Fitting a nanobody to a helical patch of mixed chemistry

A surface that mixes greasy and polar side chains poses an awkward problem. A binder has to cover the leucines and methionines without leaving nearby polar groups stripped of water and short of partners. Here that surface belongs to an HTH cro/C1-type domain-containing protein from Fastidiosibacteraceae, and the binder is a 117-residue nanobody. The structures and binding effects below, however plausible, are computed and not measured.

Target sequence: MRMNINAYSHLKEMLGERLTLAMAVRSIRETDNISQGDMAKQLNVTQAYLSDIENRRKMISPKKAAEIADILGQSQKQFIRLAIQDLLDRDGLHYDVDLHDVA

Starting nanobody: QVQLAESGGGLVQPGGSLRLSCSASGGFSYIQAVGWYRQAPGKQRELVASILLFLGGRTNYADSVKGRFTISRDNVEKRVYLEMNNLKPEDTAVYYCNAVTLDGDYWGQGTQVTVSS

In silico complex, binder last:
Amino acid sequence: MRMNINAYSHLKEMLGERLTLAMAVRSIRETDNISQGDMAKQLNVTQAYLSDIENRRKMISPKKAAEIADILGQSQKQFIRLAIQDLLDRDGLHYDVDLHDVA
Amino acid sequence: QVQLAESGGGLVQPGGSLRLSCSASGGFSYIQAVGWYRQAPGKQRELVASILLFLGGRTNYADSVKGRFTISRDNVEKRVYLEMNNLKPEDTAVYYCNAVTLDGDYWGQGTQVTVSS
Repeated sequence: MRMNINAYSHLKEMLGERLTLAMAVRSIRETDNISQGDMAKQLNVTQAYLSDIENRRKMISPKKAAEIADILGQSQKQFIRLAIQDLLDRDGLHYDVDLHDVA
Repeated sequence: QVQLAESGGGLVQPGGSLRLSCSASGGFSYIQAVGWYRQAPGKQRELVASILLFLGGRTNYADSVKGRFTISRDNVEKRVYLEMNNLKPEDTAVYYCNAVTLDGDYWGQGTQVTVSS
């Protein structure tokens, strides 16, 4: 029997919430043991801006998410998906975002 | 793609201790969280313990293992451990590690823990 389990179902069980783009950015930085100041330099943003992102005081637009993904060598599609999902979740709109490449 | 391997299972007497290890290799998917699950014969797989790999490494435990099991991580060796103390026959199960990434969940093949006199 195939379970229709989204990629994030076990994180919700573990955390009580869905993975956010802020969590993903912070996790990458902490996994590579990079200071917030050094990560801000890599992303060409201020440390205050990165702090606001990581602490969920600022939302990241889909365009900015793509730029950050490029700098970090991550999938634009996944970062854009998370950015859009974050916006829906903030507004209490209960949908799952899924992105597909266009030809 | 992340590949997970568990180790450290085995046969132990009640009251004994084991330390499980979960290691990750392969692709460049960043791991956000790791959970240890277990599945006893005839039962559903259940979450035992979890750890975030960010935000100071917040942990959570099932009520049945609180005070006996400890989940931890080693960022240098890129491993996650489950220290199991005061083991009981009810802890007998196959233990699986699960890693959550941007691309989805990854599972190890499991390690058998048997607690029997």

Numbering runs sequentially along each chain and follows no antibody scheme. Substitutions are always in the nanobody, whose binding loops are CDR1, CDR2 and CDR3, and the residues they touch are the target's. Each design is built on, and compared with, the best design so far.

The first design combines Q32V in CDR1 with T101L in CDR3. Q32 rests on target L19 and hydrogen-bonds to S27, while T101 only grazes Y8. Does the pair make the nanobody a weaker binder? Prediction: no, binding is essentially unchanged. V32 meets target L11 and L101 finds no lasting partner. A new hydrophobic contact may offset the lost hydrogen bond. The starting design stays.

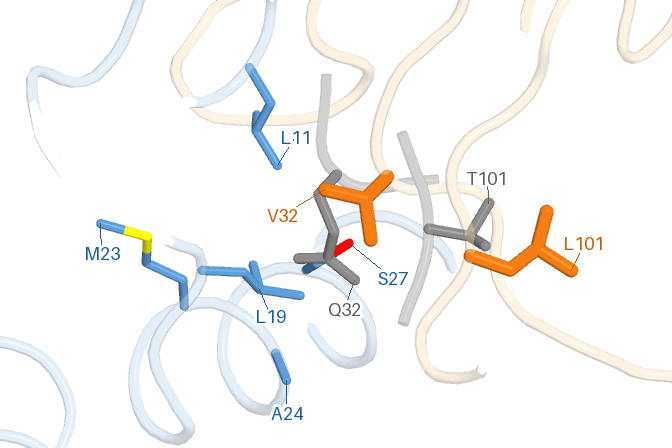
Q32V and T101L near target L11, L19 and S27, with old side chains in gray, new ones in orange and target residues in blue. These views use one predicted model apiece and draw its polar contacts as dashes; a bond that most other predictions lack is treated as absent in the text.

Next come Y30I in CDR1 and N98Q in CDR3. Y30 lies against target I28, T31, D32 and Q74 and hydrogen-bonds to D32, while N98 brushes H10. Is the pair affinity-enhancing, affinity-reducing or affinity-neutral? Prediction: affinity-reducing. I30 keeps only Q74, and Q98 has no steady contact. Losing tyrosine's broad ring and hydroxyl is the likelier cause.

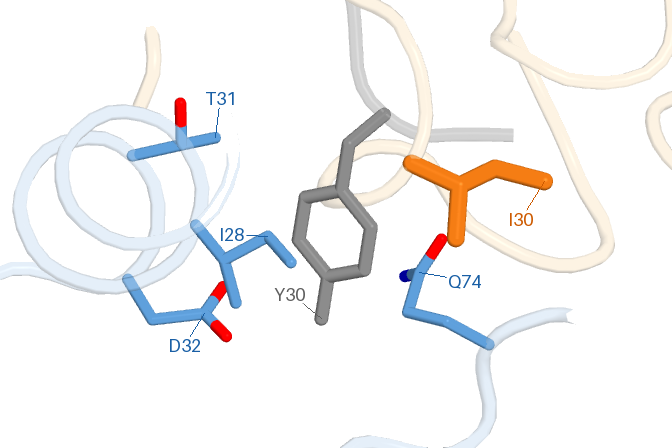
Y30I beside target I28, T31, D32 and Q74.

F54M in CDR2 replaces a ring lying on target M23 and S27. D105Y in CDR3 replaces an aspartate that touches A7 and hydrogen-bonds to H10. If built, would this variant beat the best design so far? Prediction: probably not; it would fall short. No reliable bound arrangement emerges, so there are no contacts to explain the drop.

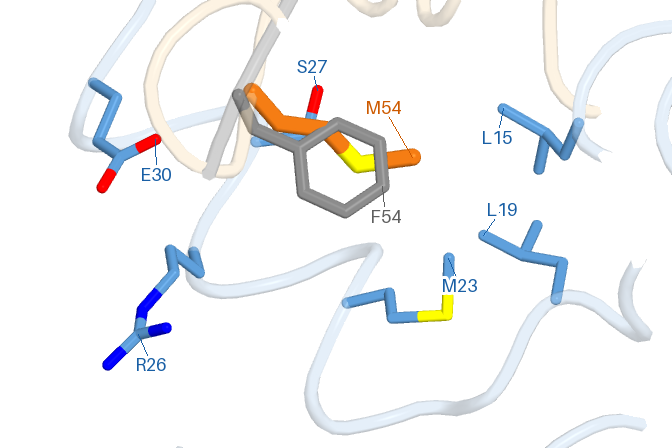
F54M among target L15, M23, S27 and E30.

D103L, G104S and D105A rewrite a stretch of CDR3. D103 skims target Q78, G104 skims A7, and D105 has its A7 contact and H10 hydrogen bond. True or false: these substitutions cost some binding. Prediction: false; the nanobody gains binding. The new residues touch the target only lightly, but binder L52 now meets M14 and L102 meets I28, although Y30 loses its bond to D32. Shedding two negative charges may help the loop settle against a partly greasy surface. All three substitutions carry forward.

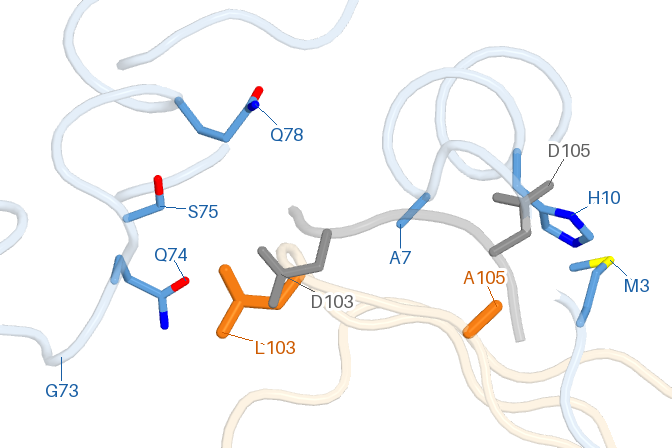
D105A and D103L near target A7, H10, Q74 and Q78.

T101S, L103N and S104T stay in CDR3. All three outgoing residues graze target A7, and L103 also skirts G73, Q74 and S75. Is this variant worse at binding than the best design so far? Prediction: no, it is equivalent. Contacts remain light, with N103 and T104 now near target N4, which suggests these positions contribute little at this stage. The substitutions are not kept.

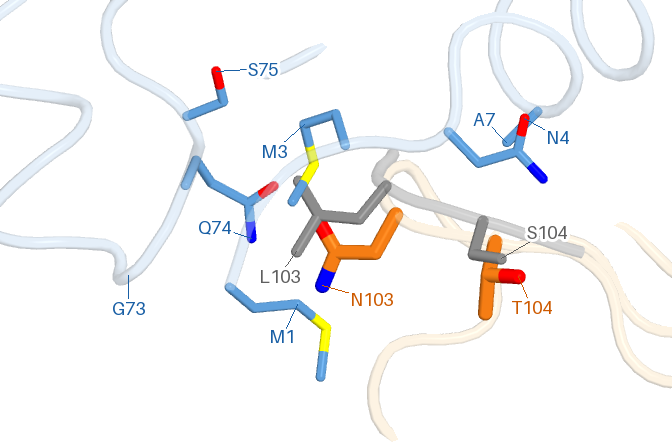
L103N and S104T near target M3, N4, A7 and Q74.

In CDR2, L52Q replaces a leucine nestled against target M14 and L15, and L53F replaces one that brushes E30 and T31. Does binding go up, down or stay flat? Prediction: down. Q52 keeps L15 but loses M14, while F53 remains peripheral. A polar amide is probably a poor cover for these hydrophobic side chains.

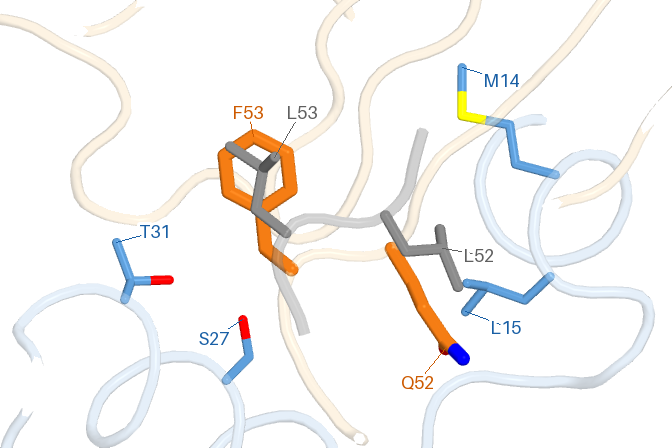
L52Q and L53F with target M14, L15, S27 and T31.

S29N in CDR1 comes with L55V in CDR2. S29 lightly touches target D32, while L55 leans on R26 and hydrogen-bonds to E30 through the backbone. Does the pair weaken the binder? Prediction: yes, by a large margin. The complex cannot be modelled with confidence. Valine branches next to the backbone and might disturb the loop, but S29N could also be responsible.

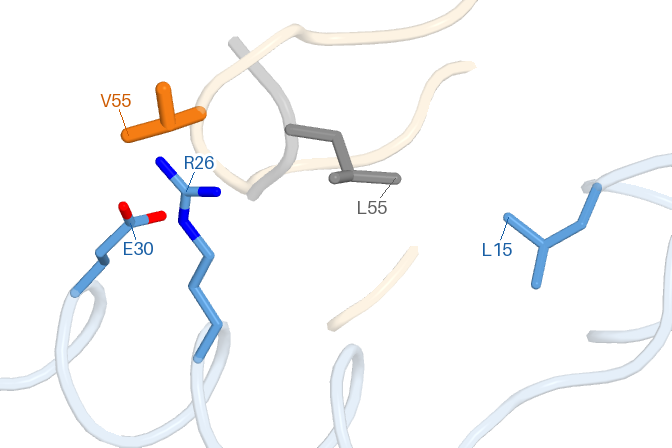
L55V near target L15, R26 and E30.

Y30M and Q32I both fall in CDR1. Y30 now sits on target I28, and Q32 contacts L11 and S27, hydrogen-bonding to the latter. Would you class the pair as enhancing, reducing or neutral for affinity? Prediction: affinity-reducing. M30 only skims Q74, while I32 touches L11, L19 and S27 without the hydrogen bond. Since the design containing Q32V came out even, suspicion falls more on losing the tyrosine.

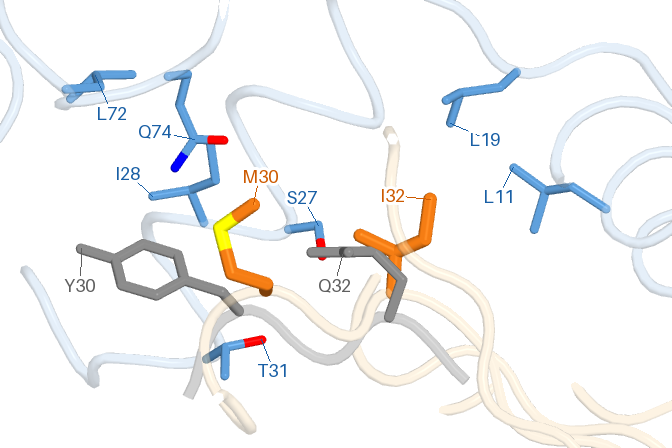
Q32I and Y30M near target L11, L19, S27, I28 and Q74.

I31L alters a CDR1 residue that just reaches target T31, and F54I removes the ring lying on S27 and E30. Would this variant outperform the best design so far? Prediction: probably not; it would fall far short. No dependable placement is found and the cause is unresolved, though keeping both positions hydrophobic is evidently not enough.

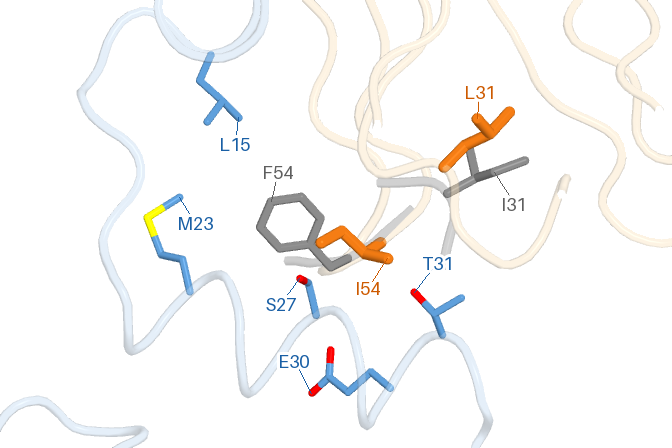
F54I and I31L near target M23, S27, E30 and T31.

F54T puts a small polar residue in place of that same ring, and S104A trims a CDR3 serine that grazes target A7. True or false: the pair sacrifices binding. Prediction: true, binding is lost. T54 keeps S27 and hydrogen-bonds to E30, and A104 still grazes A7. However, binder L52 loses M14 and L102 loses I28. The new bond probably cannot replace the ring's broad surface.

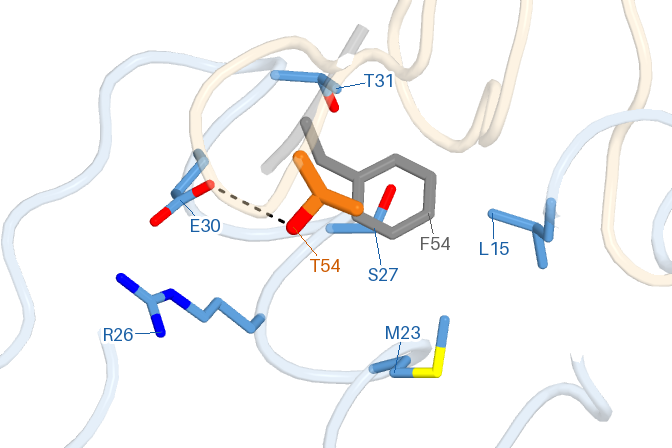
F54T among target M23, S27, E30 and T31.

G35H adds a side chain at the end of CDR1, where glycine scarcely reaches target M14. N98S shortens a CDR3 residue that brushes H10 and M14. Is this variant the poorer binder? Prediction: no, it is far better. The nanobody shifts on the target, with H35 resting against A7 and H10 and hydrogen-bonding to the A7 backbone. S98 skims A7, and binder Y30 gains a bond to the L72 backbone. Histidine plausibly fills empty space while the smaller serine makes room, though the two effects are not separated. Both carry forward.

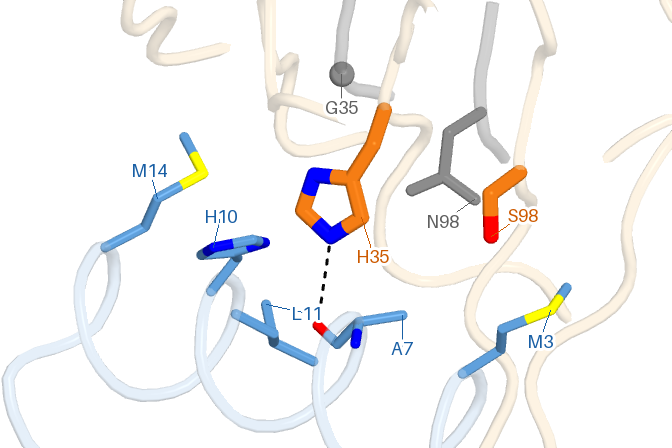
G35H and N98S beside target A7, H10, L11 and M14.

The next design makes I31Y in CDR1, with F54H and R58M in CDR2. I31 grazes target S27 and T31, F54 covers M23, S27 and E30, and R58 hydrogen-bonds to the M14 backbone. Up, down or flat for binding? Prediction: sharply down. No trustworthy complex results. Methionine cannot make arginine's side-chain hydrogen bonds and histidine is more polar than phenylalanine, but the blame cannot be assigned.

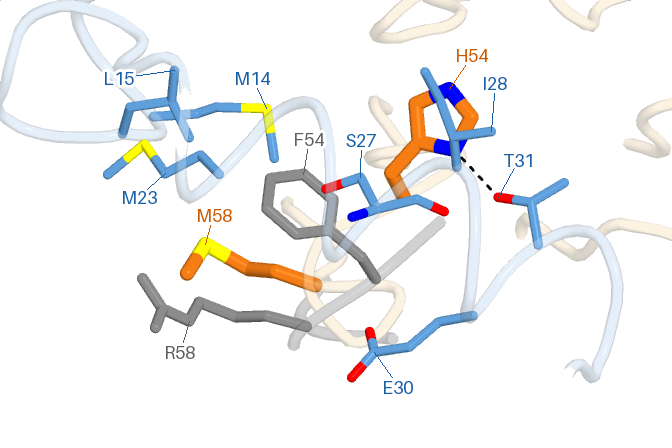
F54H and R58M near target M14, M23, S27 and E30.

Q32V and F54T now appear together. Q32 touches target L19 and S27 and hydrogen-bonds to S27, while F54 spans M23, S27 and E30. Do they make a weaker binder? Prediction: yes, weaker. V32 turns to L11, and T54 bonds to S27 but leaves M23. Binder Y30 and L53 also lose hydrogen bonds. Both designs containing F54T fall behind, which points toward the missing ring.

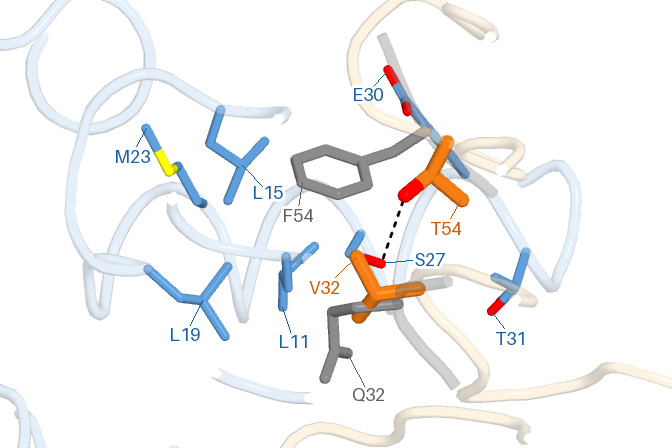
F54T and Q32V near target L11, L19, M23, S27 and E30.

I31D puts a charge in CDR1, where isoleucine skims target S27 and T31. A105Y enlarges a CDR3 alanine lying close to N4, A7 and Y8. Is the effect on affinity enhancing, reducing or neutral? Prediction: strongly affinity-reducing. The binding arrangement becomes uncertain, as it did in the earlier design with Y105. Tyrosine may be too bulky here, though I31D is also a suspect.

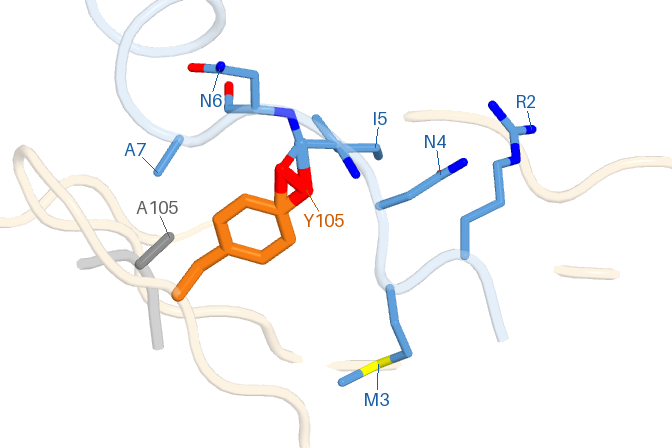
A105Y beside target M3, N4, N6 and A7.

V100F and T101L add bulk to CDR3. V100 sits against target A7, Y8 and L11, and T101 makes a backbone hydrogen bond with Y8. Would this variant bind more tightly than the best design so far? Prediction: probably not; they would be even. F100 keeps the same partners, while L101 only brushes Q74 and the loop's bonds to Y8 disappear. New contacts from binder I31 and L53 to target T31 may compensate. Neither substitution is kept.

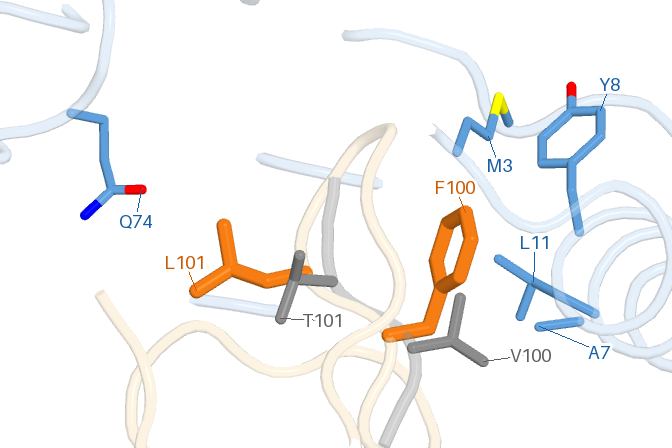
V100F and T101L near target A7, Y8, L11 and Q74.

T101S and L102T make CDR3 side chains smaller. Both outgoing residues form backbone hydrogen bonds with target Y8, and L102 also rests on F79 and L82. True or false: the pair gives up some binding. Prediction: false; binding improves. The Y8 bonds go and S101 makes only light contact, but T102 keeps F79 and L82 and adds Q78. Binder L103 now lies against Y8 and L82, so smaller neighbours may let this leucine settle in. Both substitutions carry forward.

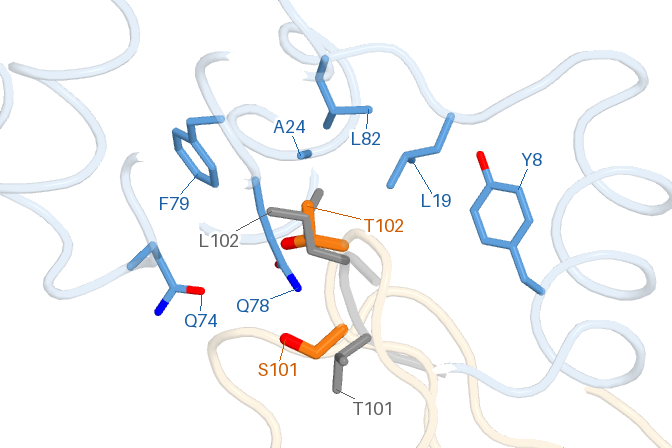
L102T and T101S among target Y8, Q78, F79 and L82.

S29P replaces a CDR1 serine that now hydrogen-bonds to target D32. F54W enlarges the ring lying across L15, M23, S27 and E30. Is this variant worse than the best design so far? Prediction: yes, far worse. The nanobody shifts, P29 has no stable partner, and W54 trades M23 and E30 for L19. Binder Y30, T102 and L103 lose contacts too. Either the rigid proline or the larger ring could be pulling the interface out of register.

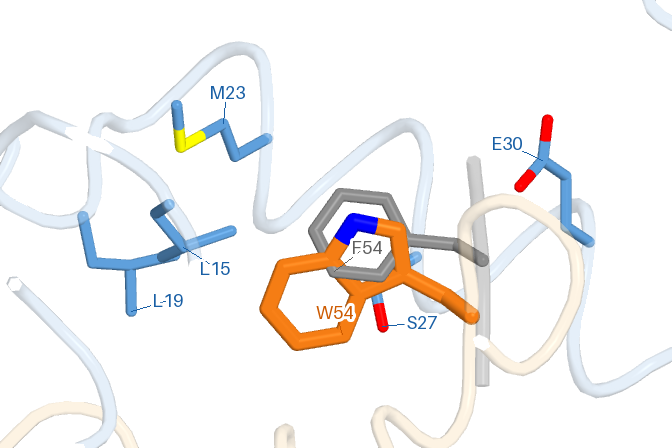
F54W with target L15, L19, M23, S27 and E30.

L55E and S98D introduce negative charges into CDR2 and CDR3. L55 has its backbone hydrogen bond with target E30, and S98 grazes A7. Is binding up, down or flat? Prediction: down. E55 keeps that bond and forms a salt bridge with R26, but D98 gains no charged partner, and binder F54 and V100 lose contacts with E30 and A7 respectively. The cost of drawing charges out of water may outweigh the salt bridge.

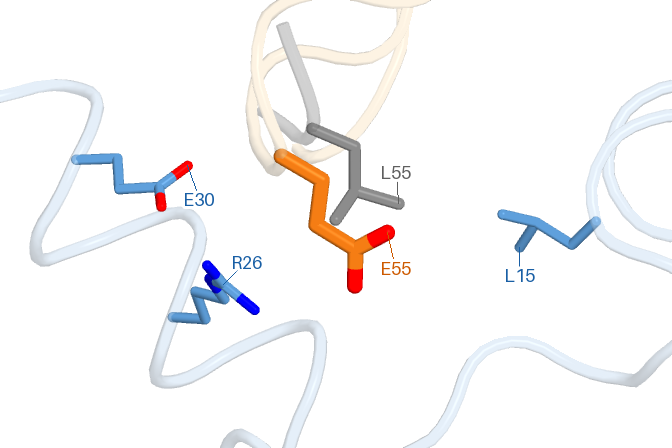
L55E near target L15, R26 and E30.

H35G, S101T and A105D restore three starting residues. H35 sits against target A7 and H10 and bonds to the A7 backbone, while S101 skims Q74 and Q78, and A105 skims A7. Does the reversal weaken the binder? Prediction: yes, greatly. No convincing complex remains. Losing H35 is the natural suspect, as it has the firmest contacts, but the returning aspartate may contribute.

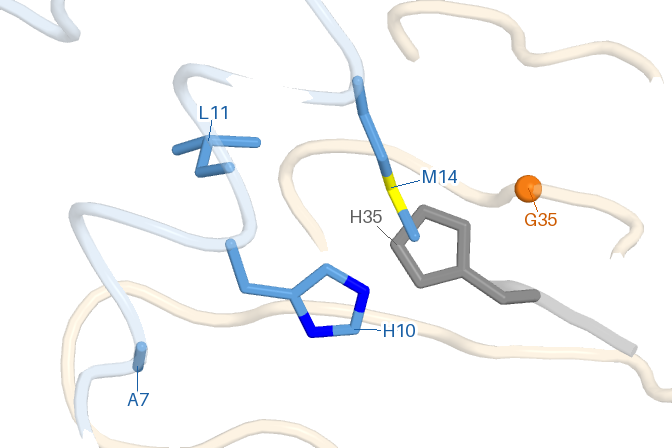
H35G beside target A7, H10, L11 and M14.

The best design overall carries G35H, N98S, T101S, L102T, D103L, G104S and D105A. It is predicted to bind far better than the starting nanobody, with a confidently modelled interface.

Final nanobody: QVQLAESGGGLVQPGGSLRLSCSASGGFSYIQAVHWYRQAPGKQRELVASILLFLGGRTNYADSVKGRFTISRDNVEKRVYLEMNNLKPEDTAVYYCSAVSTLSAYWGQGTQVTVSS

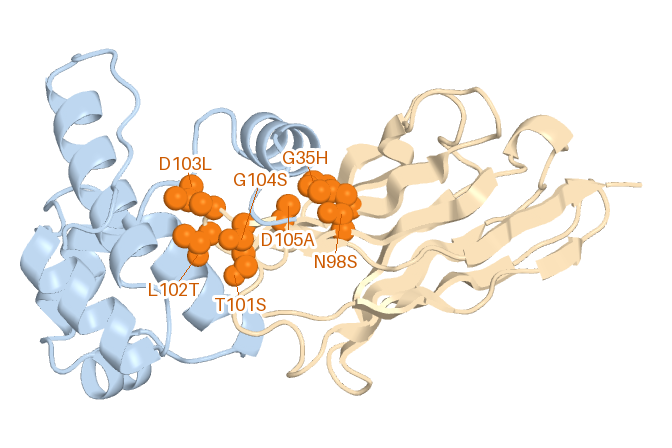
The whole final complex, with the target in pale blue, the nanobody in pale orange and side chains that differ from the start as orange spheres.

What does this target want? Around its A7 and H10, the predictions favor histidine at binder position 35, offering both a ring and a hydrogen bond, alongside a small serine at 98. Framework Y37 and L47 also meet H10. The target's greasy L11, M14 and L15 suit hydrophobic cover, from binder V100 (phenylalanine appears tolerated) and L52.

Along the target helix from M23 to D32, the predictions favor keeping the aromatic rings of binder F54 and Y30. Around them, hydrogen bonds link binder Q32 to S27, S29 to D32, and the backbones of L53 and L55 to T31 and E30. Near target Y8 and Q78 to L82, they favor an uncharged CDR3, with compact residues at 101, 102, 104 and 105 around a leucine at 103.

The predictions argue against replacing F54 or Y30, putting tyrosine at 105, or adding acidic residues, even when a salt bridge forms. Every design that alters I31 also fares badly. Because substitutions always come in groups, these are recurring patterns, and no single residue's effect is established.